Scientist: A tryptophan on a target helix marks this site, amid other aromatic rings and several arginines. The target is a C39 family peptidase from Budvicia aquatica, and the binder is a 67-residue minibinder.

The target sequence is: MALRYKPPPSTCGPASLATILARYGSTETEADIAVQAYSSSRGTENWYLARYAQRLGYQYHFLTETDIAKVPTPSIIGVNVNRLNRAGNPSRAGHFITLLDSRDGYHLIADSLSGLHRLTAEEFEQKYRYRGFVLHIMKAEG

The starting design is: DLQEIIDRLYAVYDKFDSQDISEETRKEILKKFKEYKKEIEQSSSISEAKRLVSQYKKEMEEIIENQ

How do they meet?

Colleague: The binder's first helix lies against that tryptophan, W47, while its following loop and second helix approach target R92 and R129. All structures and outcomes here come from comparing computed models, with nothing measured.

Scientist: The first round swaps R26->W in the binder's second helix. What happens?

Colleague: The swap is computed to be unfavorable. Binder R26 rests against target R129, close to the like charges of that residue and R92. Tryptophan removes the charge, but the complex has no reliable pose to explain the loss. The start remains the working design.

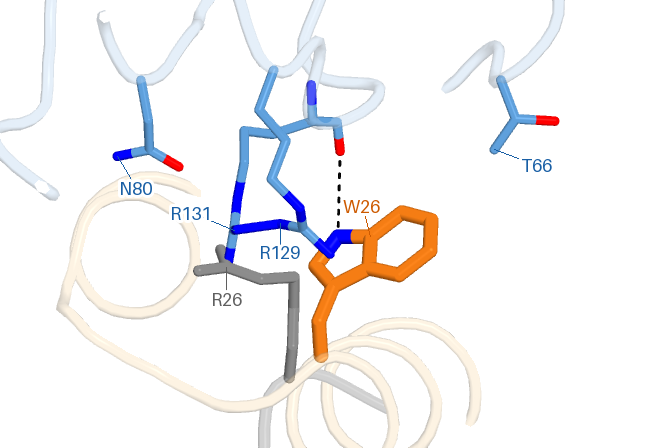
R26->W with target T66, N80, R129 and R131; the old side chain is gray, the new one orange and the target's residues blue. Only one of the repeated predictions is pictured each time, with dashes for its possible hydrogen bonds; the text goes by what most predictions agree on, which may be fewer bonds.

Scientist: What about E24->K, in the same helix?

Colleague: Predicted binding is about the same, so E24 stays. Neither side chain touches the target steadily, which probably explains why reversing the charge matters little.

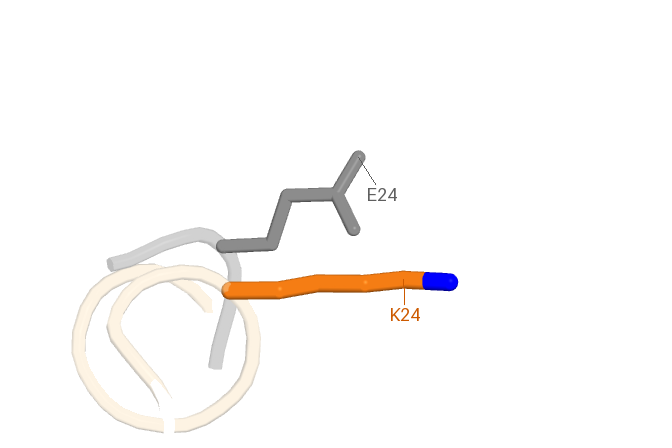
E24->K, with no target residue close enough to draw.

Scientist: And D20->S, in the binder's loop?

Colleague: The modelled interaction gets weaker, and D20 is retained. The aspartate only grazes target R92, and the variant's placement is uncertain, so the contacts leave this unexplained.

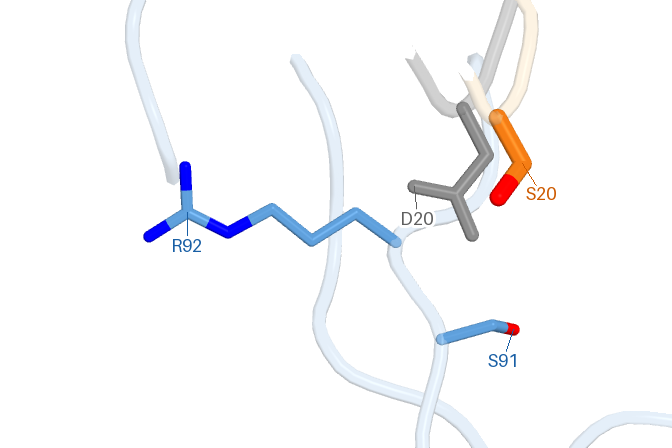
D20->S beside target S91 and R92.

Scientist: How does D14->N fare in the first helix?

Colleague: It is predicted to bind more weakly and is dropped. Binder D14 hydrogen-bonds to target N46, lies against F96 and F133, and forms a salt bridge with R131. Asparagine, similar in shape but neutral, yields no dependable pose, suggesting that the charge matters.

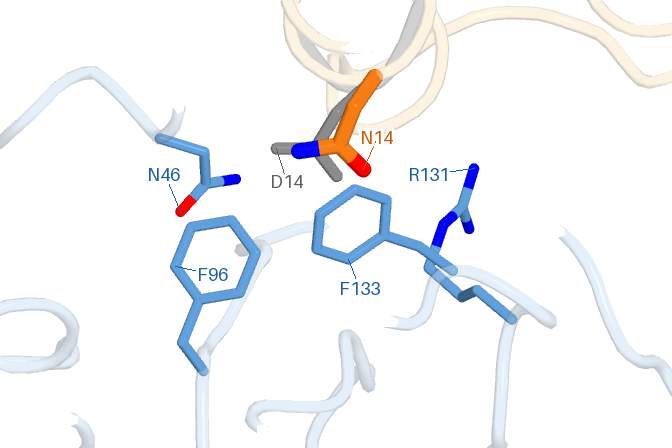
D14->N among target N46, F96, R131 and F133.

Scientist: What does R26->Y do?

Colleague: The modelled interaction holds about level, so R26 stays. Tyrosine trades the contact with target R129 for a hydrogen bond to the backbone of R131. Binder D17 gains a backbone hydrogen bond to R131, while binder K15 loses its salt bridge with target E45; these changes may cancel.

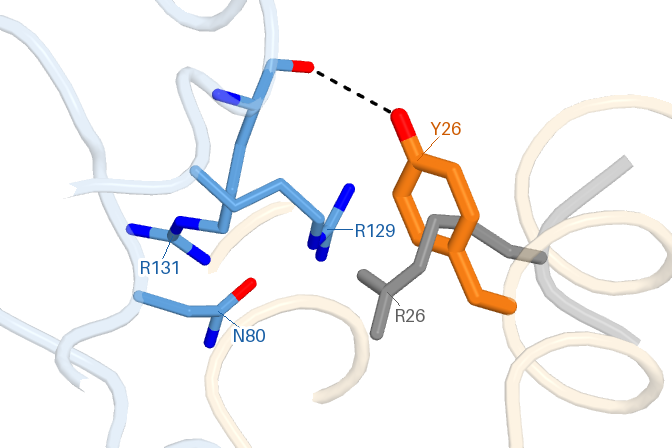
R26->Y near target N80, R129 and R131.

Scientist: And D7->W, in the first helix?

Colleague: That is computed to be unfavorable and is set aside. Binder D7 fits against target W47, Y60 and F62, hydrogen-bonding to Y60. The variant cannot be placed with confidence; perhaps the bulky ring crowds this patch and forfeits the bond.

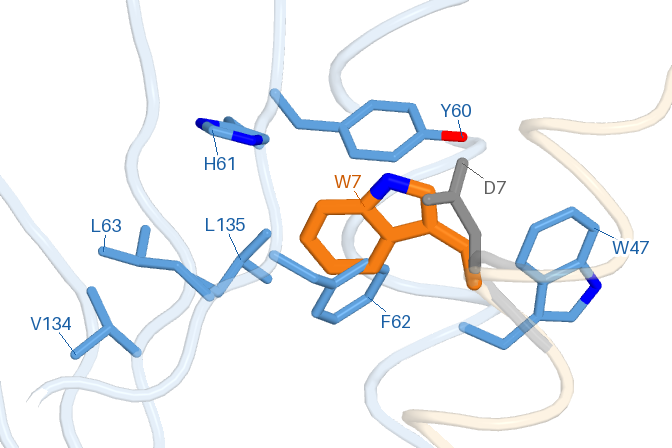
D7->W laid onto the earlier design's pose, with target residues including W47, Y60 and F62.

Scientist: Suppose the swap is R26->E?

Colleague: The design is predicted to bind more weakly, so arginine stays. An acid might seem a natural partner for target R92 and R129, yet no trustworthy pose emerges to show such pairing.

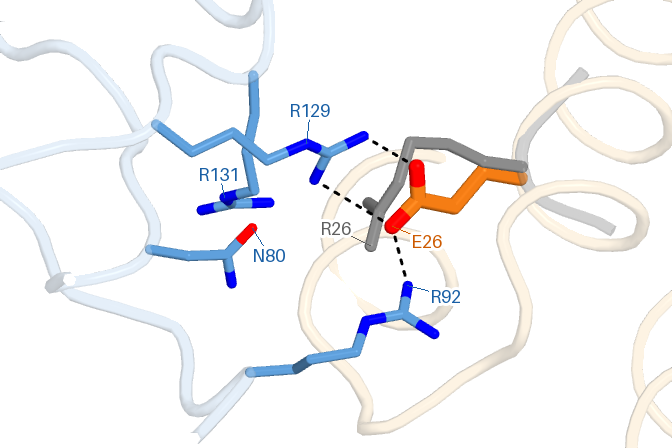
R26->E with target N80, R92, R129 and R131.

Scientist: And the shorter acid, R26->D?

Colleague: The modelled interaction gets weaker, and the swap is discarded. Where arginine leans on target R129, aspartate leaves the pose unresolved. Opposite charge alone appears insufficient here.

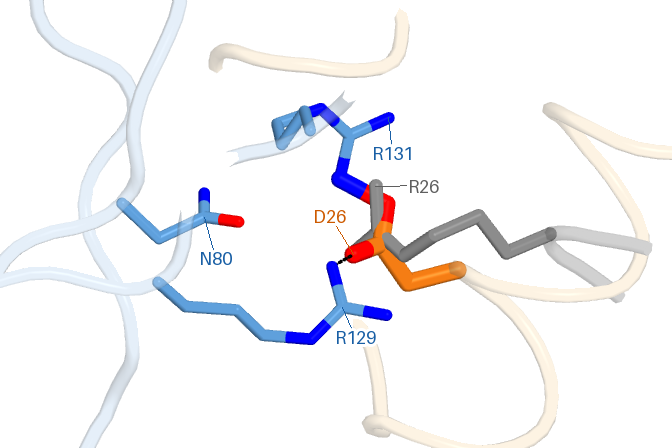
R26->D with target N80, R129 and R131.

Scientist: What comes of A11->M, in the first helix?

Colleague: It is predicted to bind more tightly and becomes the working design. Alanine touches only target W47, whereas methionine also reaches N46, F62 and F133, probably filling space among the rings with its flexible, nonpolar chain. Binder R26 gains contacts with target N80 and R131, though the salt bridge from binder K15 to target E45 goes.

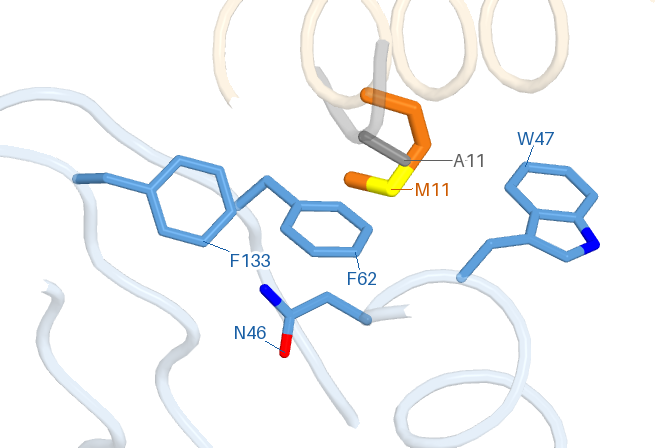
A11->M among target N46, W47, F62 and F133.

Scientist: On that design, what does D14->S do?

Colleague: The swap is computed to be unfavorable, so D14 remains. No convincing pose is found, and the short, neutral serine presumably cannot replace aspartate's links to target N46 and R131.

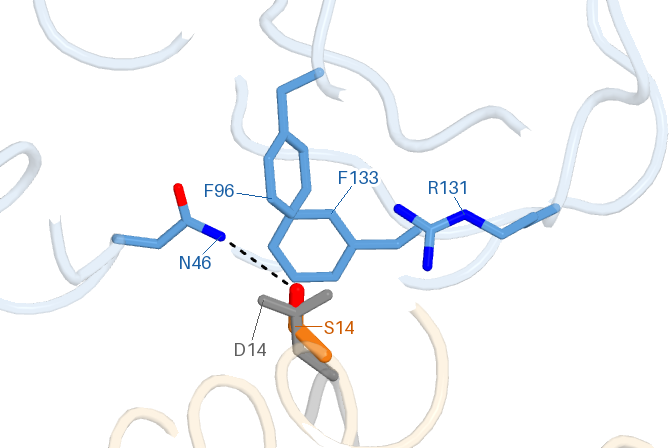
D14->S with target N46, F96, R131 and F133.

Scientist: How about E23->R, in the second helix?

Colleague: The modelled interaction gets weaker, and E23 is kept. Glutamate forms a salt bridge with target R129, while arginine, possibly repelled, finds no lasting partner. New polar contacts from binder Y10, K15 and S18 apparently do not compensate.

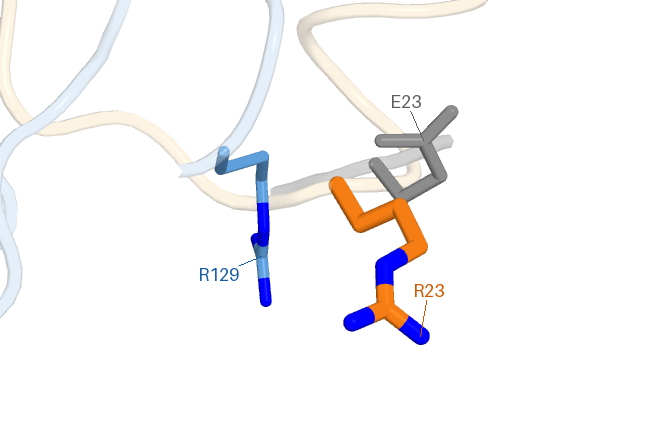
E23->R beside target R129.

Scientist: What does the round with M11->Q show?

Colleague: It is computed to be roughly neutral, so methionine carries on. Glutamine keeps target N46 and W47 and gives up F62 and F133, but hydrogen-bonds to E45, which also regains its salt bridge with binder K15. Polar gains may offset the lost aromatic contacts.

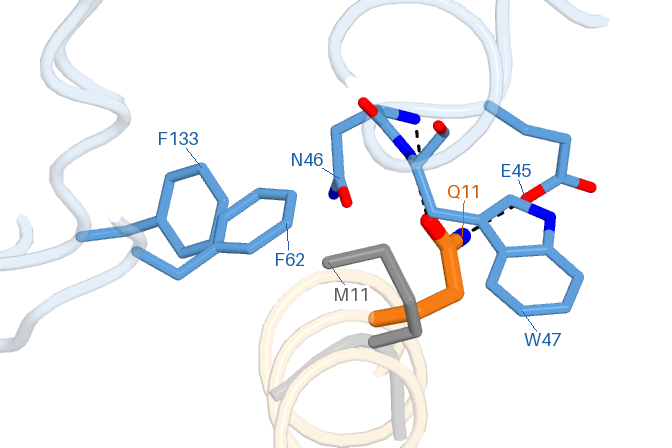
M11->Q with target E45, N46, W47, F62 and F133.

Scientist: And D17->T, late in the first helix?

Colleague: This is predicted to bind far more tightly and joins the working design. Threonine still lies against target R131, but a hydrogen bond replaces the salt bridge. Backbone-involving hydrogen bonds also appear from binder Y10 to target F62, and from binder Y13 and D14 to R131. The benefit may therefore come from the whole helix seating better.

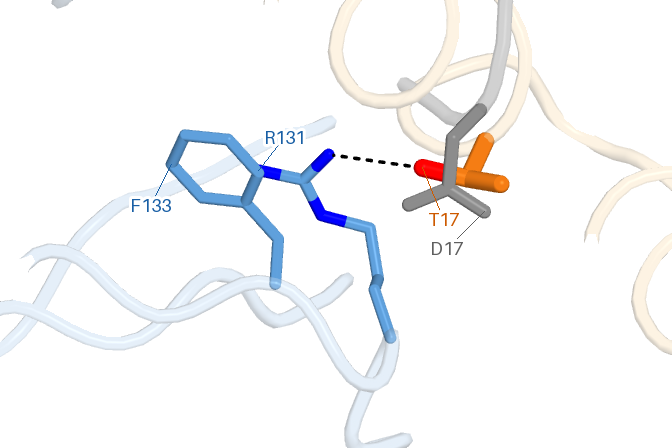
D17->T beside target R131 and F133.

Scientist: With that in place, what about R26->M?

Colleague: The modelled interaction gets stronger, and the swap is carried forward. Arginine by now touches only target R131, while methionine lies against both R129 and R131. An uncharged chain plausibly suits their hydrocarbon stems. Binder D20 also gains a hydrogen bond to target S91.

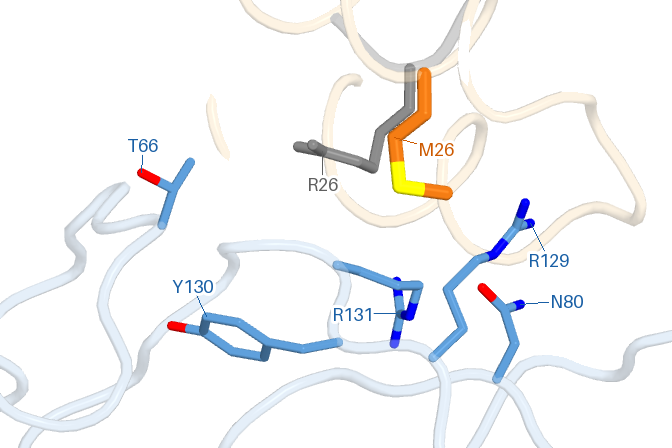
R26->M with target T66, N80, R129, Y130 and R131.

Scientist: And M26->W?

Colleague: Predicted binding barely moves, so M26 stays. Tryptophan contacts target T66 and R131 and hydrogen-bonds to the R131 backbone, but the binder's loop loses bonds to target S91 and R129. Since tryptophan is unfavorable in the starting design, its effect seems to depend on its surroundings.

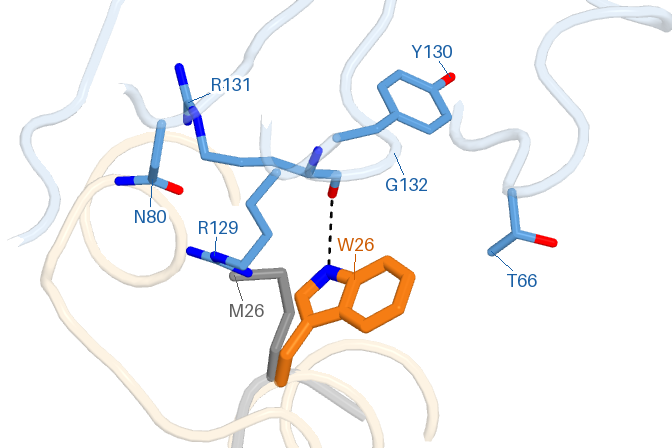
M26->W with target residues including T66, R129 and R131.

Scientist: Further along the second helix, how does F33->L fare?

Colleague: The modelled interaction is essentially unchanged, and F33 remains. Phenylalanine rests on target T64, which leucine only brushes, and binder Y10 loses its hydrogen bond to target F62. Neither contact looks decisive.

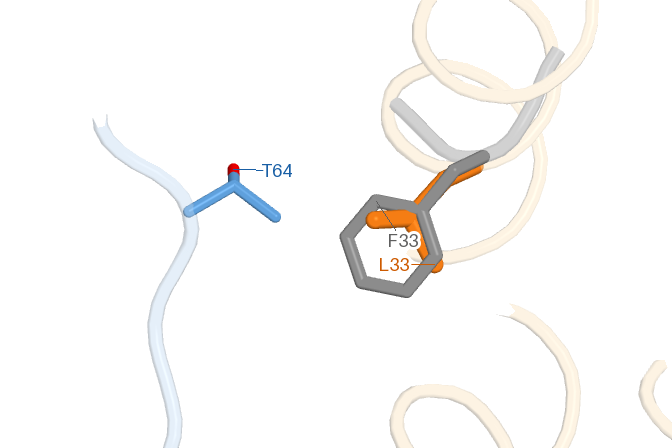
F33->L beside target T64.

Scientist: What about Q19->H, in the loop?

Colleague: It is computed to make little difference and is not adopted. Glutamine skims target N80, R92 and R129. Histidine makes a backbone hydrogen bond to R129, and binder D7 gains a salt bridge with target R51, so added contacts need not mean a predicted gain.

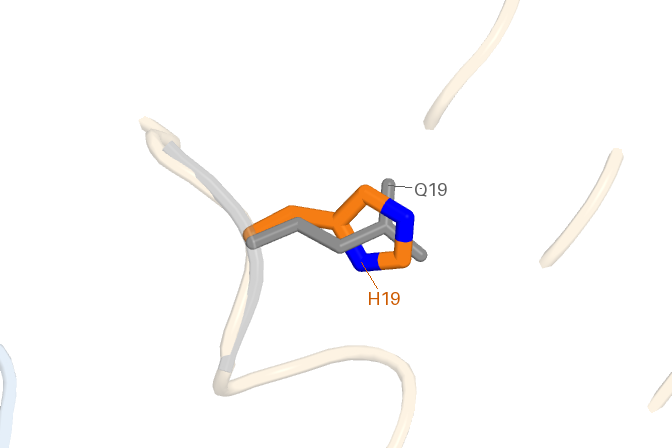
Q19->H, with no target residue near enough to be drawn.

Scientist: And E23->M?

Colleague: The design is predicted to bind about as tightly, so E23 stays. Glutamate now hardly reaches target R129, leaving no salt bridge to lose. Methionine settles against R129, while binder I21 loses its backbone hydrogen bond to target R92.

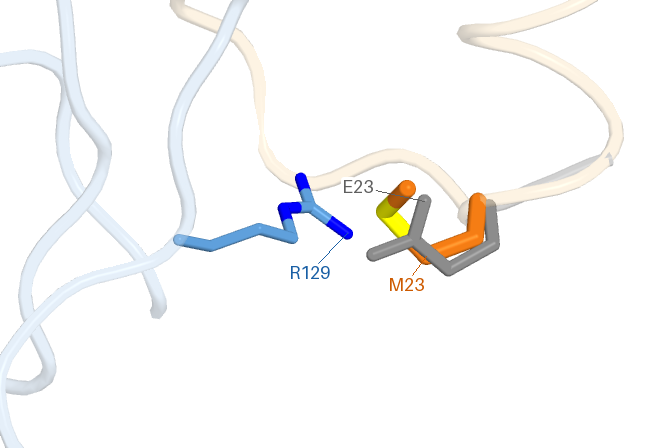
E23->M beside target R129.

Scientist: What happens with D14->Y?

Colleague: The modelled interaction gets much weaker, and the swap is rejected. Tyrosine still touches target F96 and F133 but loses the bonds to N46 and R131, including the salt bridge. Binder T17 also loses its hydrogen bond to R131, which pairs with binder I21 and E23 instead. The large neutral ring probably disrupts this polar network.

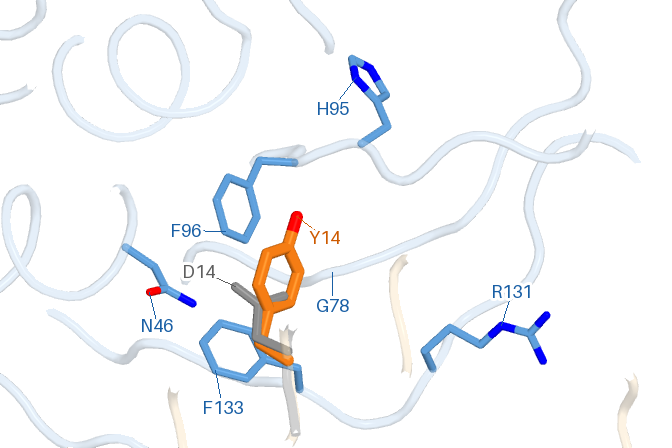
D14->Y with target residues including N46, F96, R131 and F133.

Scientist: Which design comes out best overall?

Colleague: The one carrying A11->M, D17->T and R26->M. It has a confidently modelled interface and is predicted to bind far more tightly than the start.

Its sequence is: DLQEIIDRLYMVYDKFTSQDISEETMKEILKKFKEYKKEIEQSSSISEAKRLVSQYKKEMEEIIENQ

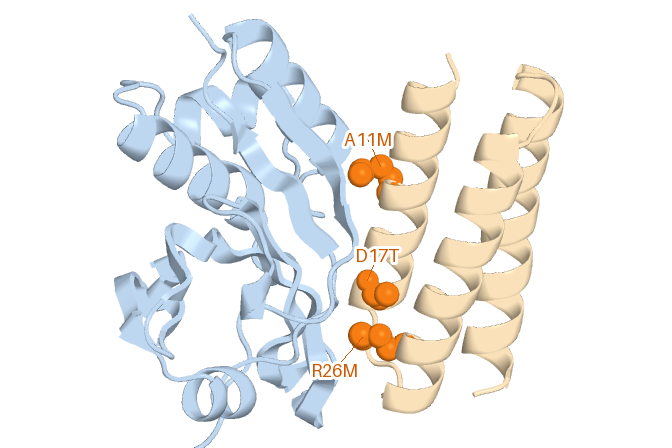
The whole final complex, with the target pale blue, the binder pale orange and the side chains that differ from the start as orange spheres.

Scientist: So what does this target want from a binder?

Colleague: The predictions favor a helix that covers target W47, F62 and F133 while hydrogen-bonding around R131. On the binder, that means aspartate at 14, threonine at 17, and methionine at 11, where glutamine does about as well. Binder D7 and D20 each beat the one alternative tried, and Y10 and Y13 reach the target's backbone, though neither is varied. At binder position 26, methionine suits the target's arginines, with tryptophan comparable in the later design. Positions 19, 24 and 33 tolerate the swaps tried.

The predictions argue against replacing binder D14, putting tryptophan at 7 or arginine at 23, and placing an acid at 26 simply because the nearby target surface is positive.